Scientist: The target is a JAB domain-containing protein from a Planctomycetota bacterium: MSSVSEWLTRDLCEELMRAGQAALPREACGILVRQGDRELHAVQLPNRAKDEGCFEMTAADVAHALEGNAWVGSWHSHPGGDSTPSPADREADWEGGLCLIVGLGSDRNGACCSLWGLKGGVFELLERQEIHPQEATPAPGQPCASST

The starting minibinder is: MESMSMRLRTPVTVDGKPARMDITITQEEIDVDDDDDDDDEDEKYKYDYTITGKIYDEEDGKLIEEFEPTGLSNQEEMLSALYSILSNNVELQ

Folding the sequences together gives this model.
Amino acid sequence: MSSVSEWLTRDLCEELMRAGQAALPREACGILVRQGDRELHAVQLPNRAKDEGCFEMTAADVAHALEGNAWVGSWHSHPGGDSTPSPADREADWEGGLCLIVGLGSDRNGACCSLWGLKGGVFELLERQEIHPQEATPAPGQPCASST
Amino acid sequence: MESMSMRLRTPVTVDGKPARMDITITQEEIDVDDDDDDDDEDEKYKYDYTITGKIYDEEDGKLIEEFEPTGLSNQEEMLSALYSILSNNVELQ
């Protein structure tokens, strides 16, 4: 796992994967901020969309999330999808900044986080990280735990 | 030089009728100061904010009202303006 920059940390990706999983089957969403000179931080907001397969945030919720934080972008999850922009994402109503997409995939054991730069409606992949949260042992290796 | 914007949609009621308010918040970084430059004013990045709001009739999509507070030189001023906009439109319901 390489860190191209320090923006897309493992902790951030794991946080967003959990948020996306908790929101299933709906999308989770929120904004991306930077607190002082800290790395990228995500704030989850209620998804107010009425239709499936999309997300919508209200101005009031966004305003609260921006208190004390420098706004740098947005994030959302793709239930059962990958971390690339969907057609709806490409028609979304924002310009500039960052877009972090958490693909929850058809494989329920992991997630793929992609950080995109948005310029003039064009998405450019900046960083990508796969999250494979310890599926290494669905059954703990308890037999060898020091019973000997 | 860096500019970011976010467009948000909020259902509102104008004179008892459904409408949609589209709000665009624009944040422009200004600490770069192209004409510098040898002053260095490097406090943390500074931003100018603009809020553009447009209210459309939900039934026919026509523009009902438009506003654009400017001169918002920090996030606190921007948020205060945004809250004021939201409170006024909620009250119109």
């Amino acid at each position: 796992m390489s860190s191209v920059s320090e923006w897309l940390t493992r902790d951030l990706c794991e946080e967003l994967m959990r948020a996306g999983q908790a929101a299933l089957p709906r999308e989770a969403c929120g904004i991306l901020v930077r607190q002082g000179d800290r790395e990228l931080h995500a704030v989850q907001l209620p998804n107010r969309a009425k239709d499936e397969g999309c997300f919508e945030m209200t101005a009031a919720d966004v305003a609260h999330a921006l208190e004390g934080n420098a706004w740098v972008g947005s994030w959302h999850s793709h239930p059962g999808g990958d971390s690339t922009p969907s057609p709806a994402d490409r028609e979304a109503d924002w310009e500039g900044g960052l877009c972090l997409i958490v693909g929850l995939g058809s494989d329920r054991n992991g997630a793929c986080c992609s950080l995109w730069g948005l310029k003039g409606g064009v998405f450019e992949l900046l960083e990508r990280q796969e999250i494979h949260p310890q599926e290494a042992t669905p059954a703990p290796g308890q037999p060898c735990a020091s019973s000997t | 030089m860096e500019s970011m914007s976010m467009r948000l949609r909020t259902p509102v009621t104008v004179d008892g009728k459904p409408a949609r308010m589209d709000i665009t918040i624009t944040q422009e970084e200004i600490d770069v100061d192209d004409d510098d430059d040898d002053d260095d004013e490097d406090e943390k990045y500074k931003y100018d904010y603009t809020i553009t709001g447009k209210i459309y009739d939900e039934e026919d999509g026509k523009l009902i009202e438009e506003f654009e507070p400017t001169g918002l030189s920090n996030q606190e001023e921007m948020l205060s303006a945004l809250y004021s906009i939201l409170s006024n439109n909620v009250e119109l319901q």

Colleague: Every structure and binding outcome here is predicted, not measured.

Scientist: The first variant swaps binder T10->S, D40->P and Y56->F. T10, on the first strand, grazes target A59; the others make no lasting contact. What happens to the interaction?

Colleague: It is predicted to tighten, making this the incumbent. S10 hydrogen-bonds to A59's backbone, and binder S5 and Y83 gain hydrogen bonds to the target backbone. These may help, but no single swap can take the credit.

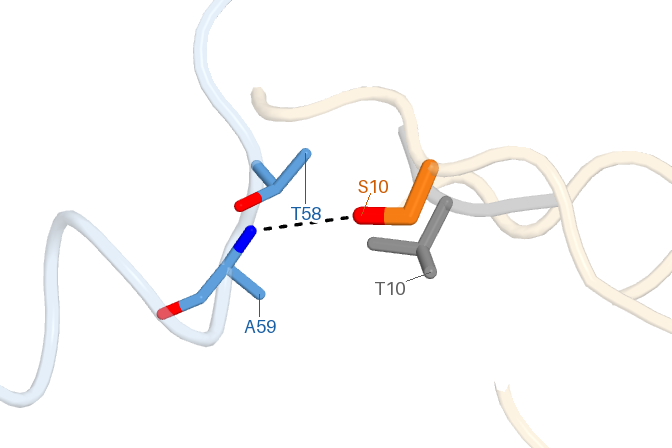
T10->S near target T58 and A59, with the old side chain gray, the new one orange and target residues blue. These views use one predicted model apiece and draw its polar contacts as dashes; the text goes by what most predictions agree on, which may be fewer bonds.

Scientist: Binder R20, on the second strand, forms a salt bridge with target E56. Does R20->E weaken the hold?

Colleague: No, the modelled hold is firmer, and the swap stays. E20 has no stable target contact, so the bridge appears dispensable; the contacts don't explain the gain.

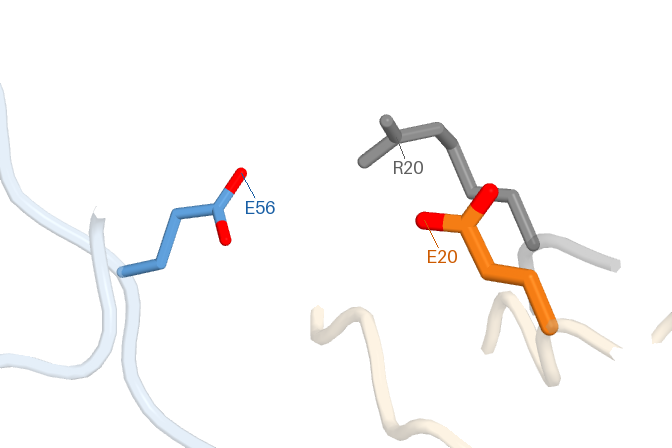
R20->E beside target E56.

Scientist: First-strand M6 rests against target I31, V62 and W71. How would you describe the impact of M6->K?

Colleague: Strongly negative, in the prediction. No reliable complex emerges, so we keep methionine. Lysine probably pays heavily for burying its charge among those hydrophobic side chains.

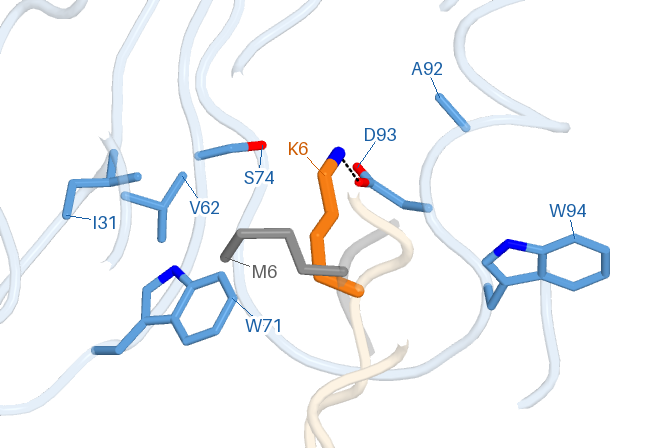
M6->K among target I31, V62 and W71.

Scientist: Second-strand Q27 lies against target W71. Would Q27->Y be a step backward?

Colleague: Yes, predicted binding worsens sharply, and the incumbent stands. The binder's placement becomes uncertain. Glutamine's size and polar tip may suit this spot in a way a bulky ring cannot.

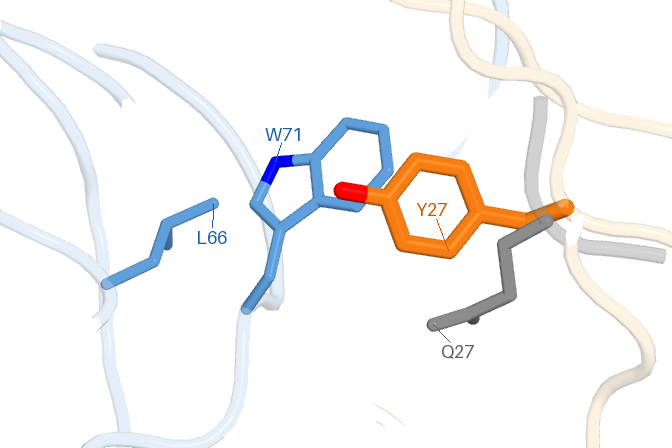
Q27->Y, overlaid on the incumbent's pose, near target L66 and W71.

Scientist: Take L8->M, R9->W, P11->L and L86->D. Binder L8 contacts target M57, T58, A59 and V62, R9 salt-bridges to E56, and P11 has no steady partner. L86, on the binder's helix, covers target A59 and A60. What do these do?

Colleague: They loosen the modelled interaction and are dropped. W9 meets target R48, E56 and T58 and forms backbone bonds with M57 and A59, but the salt bridge goes. M8 keeps only A59 and V62, D86 only A60, and binder S5, S10 and Q75 lose hydrogen bonds. Those losses plausibly outweigh the gains.

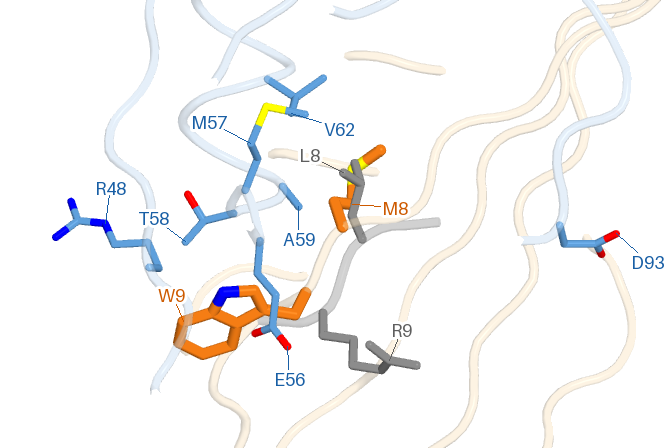
L8->M and R9->W near target R48, E56, M57, T58, A59 and V62.

Scientist: Now E2->D, L79->Y, L82->V and E91->Y. Binder E2 skims target K119, and E91 has no regular contact. On the helix, L79 and L82 both meet target A63, and L79 also reaches L66. Is the hold reduced?

Colleague: Yes, greatly, by prediction, so none is kept. There is no convincing bound arrangement. Tyrosine might crowd the two helices while valine leaves a gap, but the swaps aren't separated.

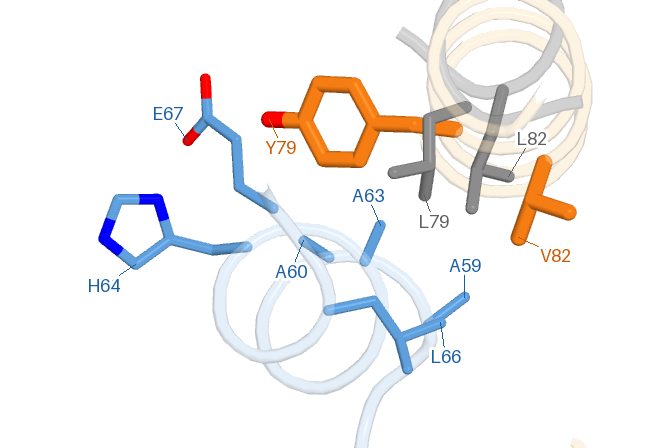
L79->Y and L82->V facing target A63 and L66.

Scientist: First-strand S3 brushes target E95, G96 and G97. What is the impact of S3->I?

Colleague: Negligible, the prediction suggests, so serine stays. I3 makes a backbone-to-backbone hydrogen bond with G96, which needs no particular side chain and may explain the tolerance.

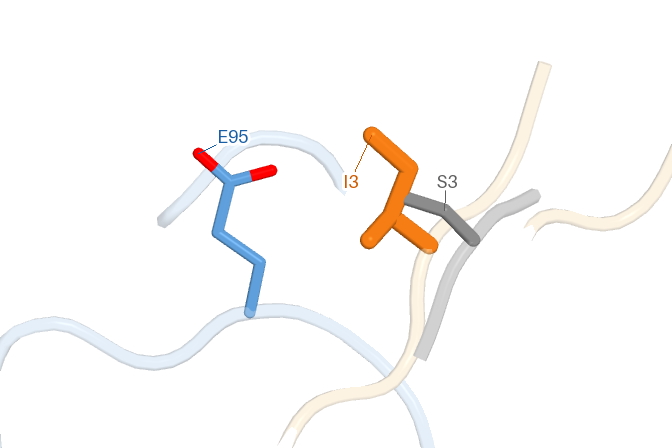
S3->I beside target E95.

Scientist: Consider P11->W, I25->A, Q75->V and L86->Y. Binder P11 has no steady partner, I25 leans on target W71, and L86 on A59 and A60. Q75, on the helix, hydrogen-bonds to the target backbone at L66, N69 and W71. A step backward?

Colleague: Yes, a large predicted one, and the incumbent remains. No dependable pose appears. Valine cannot make glutamine's side-chain hydrogen bonds, and alanine offers W71 less surface; either could contribute, as could the added rings.

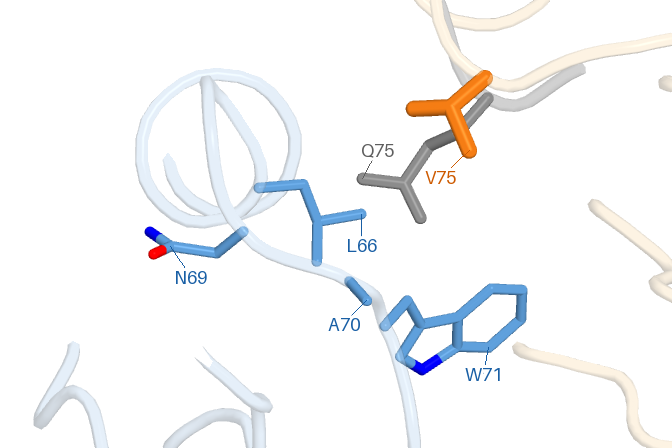
Q75->V, overlaid on the incumbent's pose, near target L66, N69, A70 and W71.

Scientist: Binder L79 sits against target A63 and L66. What does L79->V alone do?

Colleague: It tightens the computed interaction, giving a new incumbent. V79 keeps both contacts, although binder S5 loses its backbone bond to target E95. A compact side chain may fit more easily between the helices.

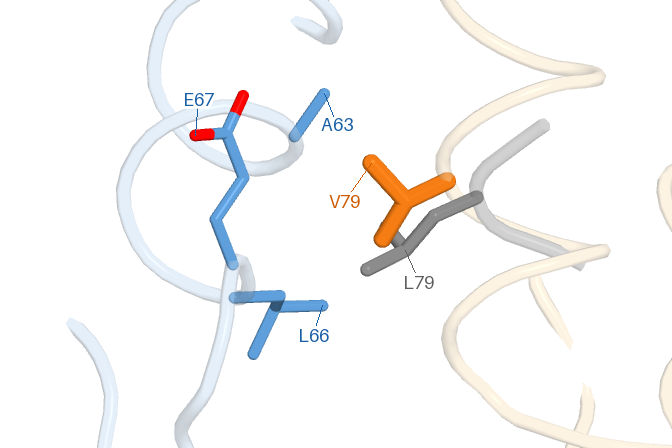
L79->V facing target A63, L66 and E67.

Scientist: Try S5->A, M6->L, R7->K and I23->S. Binder M6 contacts target I31, V62 and W71. S5 lightly meets W71 and D93 through G96, I23 grazes A59, and R7 has no lasting contact. Does the hold suffer?

Colleague: No, it is predicted to be firmer, and all four carry forward. L6 trades target I31 for M57 while keeping V62 and W71; the other three touch only lightly. Binder R9 adds packing against target E56, while V79 loses L66. Leucine plausibly suits the greasy patch where lysine fares badly, though its contribution isn't isolated.

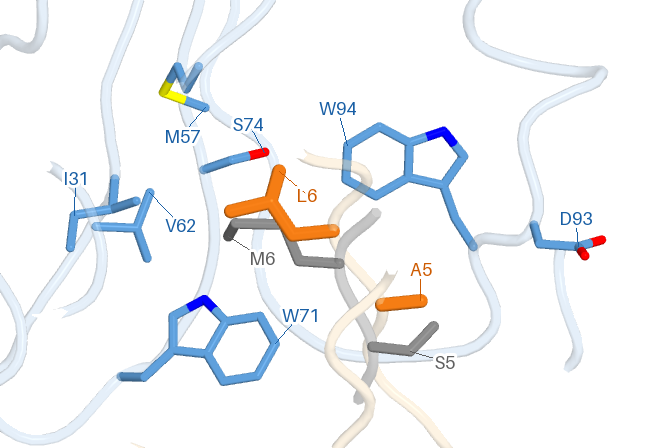
M6->L and S5->A near target I31, M57, V62, W71, D93 and W94.

Scientist: What about R9->E, S10->H and Q27->N? Binder R9 salt-bridges to target E56 and pairs with M57's backbone, S10 bonds to A59's backbone, and Q27 contacts W71.

Colleague: The predicted impact is very negative, so they are discarded. No trustworthy complex forms. E9 would face a like charge at E56, histidine might crowd A59, and asparagine shortens the reach toward W71. Any could matter.

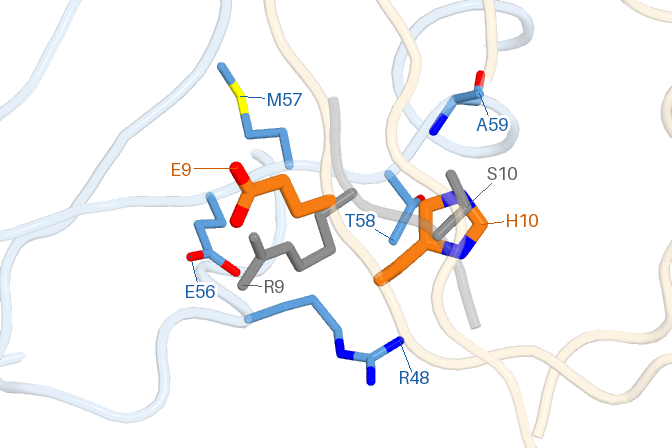
R9->E and S10->H, overlaid on the incumbent's pose, near target E56, M57 and A59.

Scientist: Y83, on the binder's helix, lies against target A63 and E67 and hydrogen-bonds to E67. Would Y83->K set us back?

Colleague: No, the prediction is more like standing still, and tyrosine stays. K83 keeps both contacts and forms a salt bridge with E67, apparently an even trade.

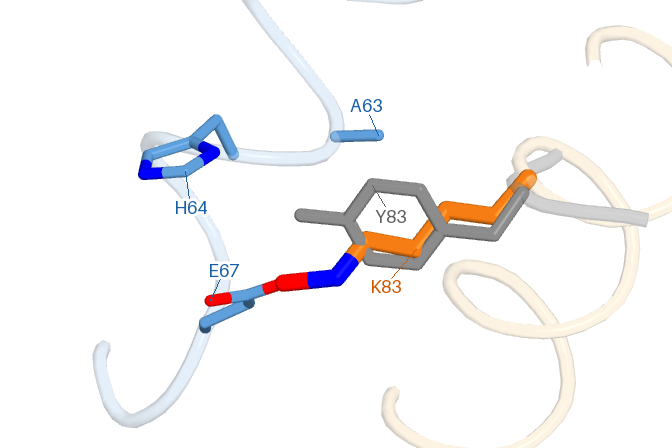
Y83->K near target A63, H64 and E67.

Scientist: Take S3->A, M21->F, I25->V and Q27->I. Binder S3 pairs with target G96's backbone, M21 skims A59, and I25 and Q27 both meet W71. What happens to the interaction?

Colleague: It is predicted to loosen drastically, leaving the incumbent in place. The bound position is unresolved. Altering two of W71's partners is a plausible cause, particularly given Q27->Y, but remains unproven.

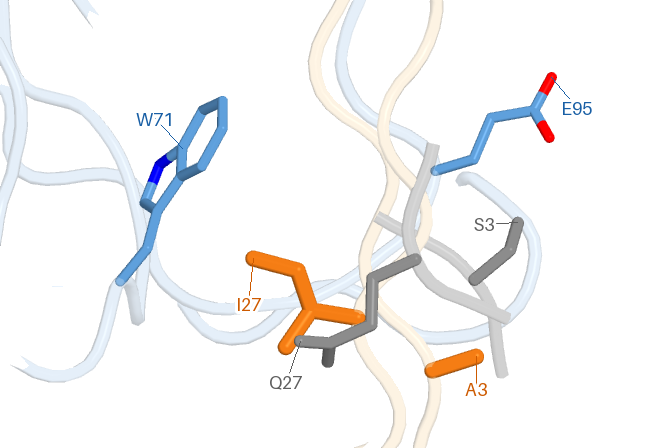
S3->A and Q27->I with target E95 and W71.

Scientist: Combine S3->I, I25->L and D31->P. Binder S3 bonds to target G96's backbone, I25 touches W71, and D31 sits in a loop without steady contact. Is the hold reduced?

Colleague: Yes, the modelled hold weakens, so these are dropped. I3 keeps the bond and adds target E95, L25 still meets W71, and binder E2 gains G96. Contacts don't explain the decline. Since S3->I alone is neutral on an earlier incumbent, suspicion falls on the other two.

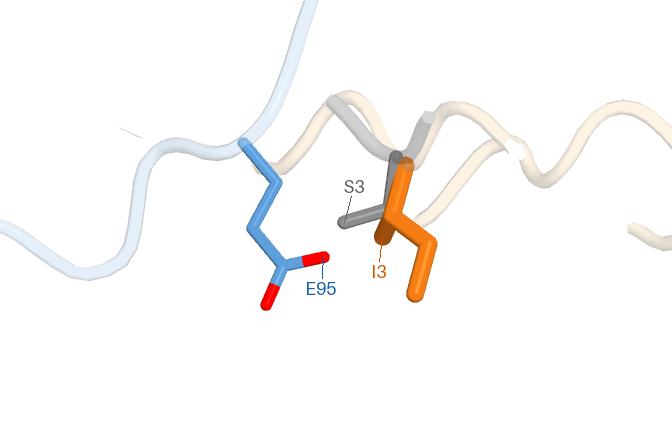
S3->I next to target E95.

Scientist: How about S10->E, I25->F, Q27->D and E91->L? Binder S10 bonds to target A59's backbone, I25 and Q27 contact W71, and E91 has no regular partner.

Colleague: The predicted impact is severely negative, and none is kept. No credible pose results. Glutamate lacks serine's hydroxyl, and extra bulk and charge beside W71 may disturb packing, though the blame can't be divided.

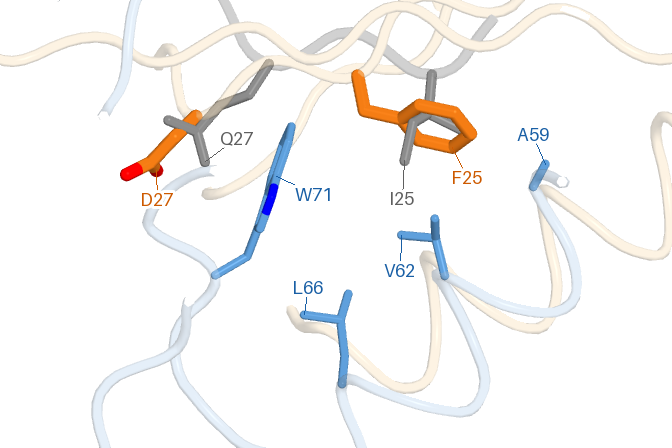
I25->F and Q27->D near target V62, L66 and W71.

Scientist: Which design comes out best?

Colleague: The one carrying S5->A, M6->L, R7->K, T10->S, R20->E, I23->S, D40->P, Y56->F and L79->V. It is predicted to bind far better than the start, with a confidently modelled interface: MESMALKLRSPVTVDGKPAEMDSTITQEEIDVDDDDDDDPEDEKYKYDYTITGKIFDEEDGKLIEEFEPTGLSNQEEMVSALYSILSNNVELQ

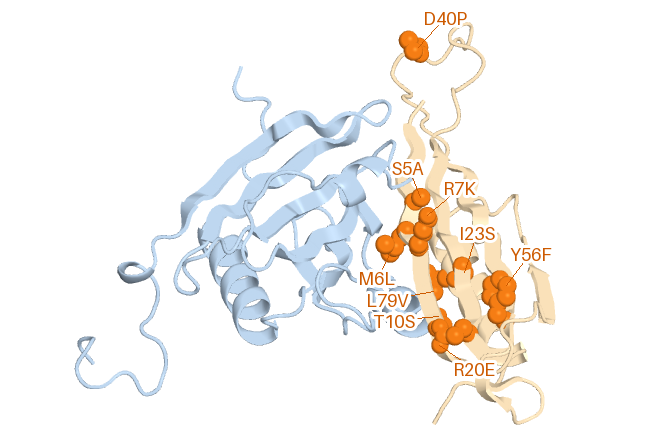
The final complex, with the target pale blue, the binder pale orange and side chains changed from the start as orange spheres.

Scientist: So what does this target want from a binder?

Colleague: The predictions favor hydrophobic side chains at binder positions 4, 6 and 8, covering target M57, V62 and W71, on a strand with backbone bonds to M57 and G96. They favor keeping R9 opposite target E56, S10 beside A59, and I25 and Q27 against W71, though among these only position 27 is changed alone.

On the binder's helix, they favor Q75 bonding to the target backbone, compact valine at 79, and leucines at 82 and 86 over target A59, A60 and A63. Position 83 accepts tyrosine or lysine facing target E67, and position 20 needs no salt bridge. Avoid burying a charge at 6, and be wary of replacing Q27: every variant that does so is predicted to fare far worse.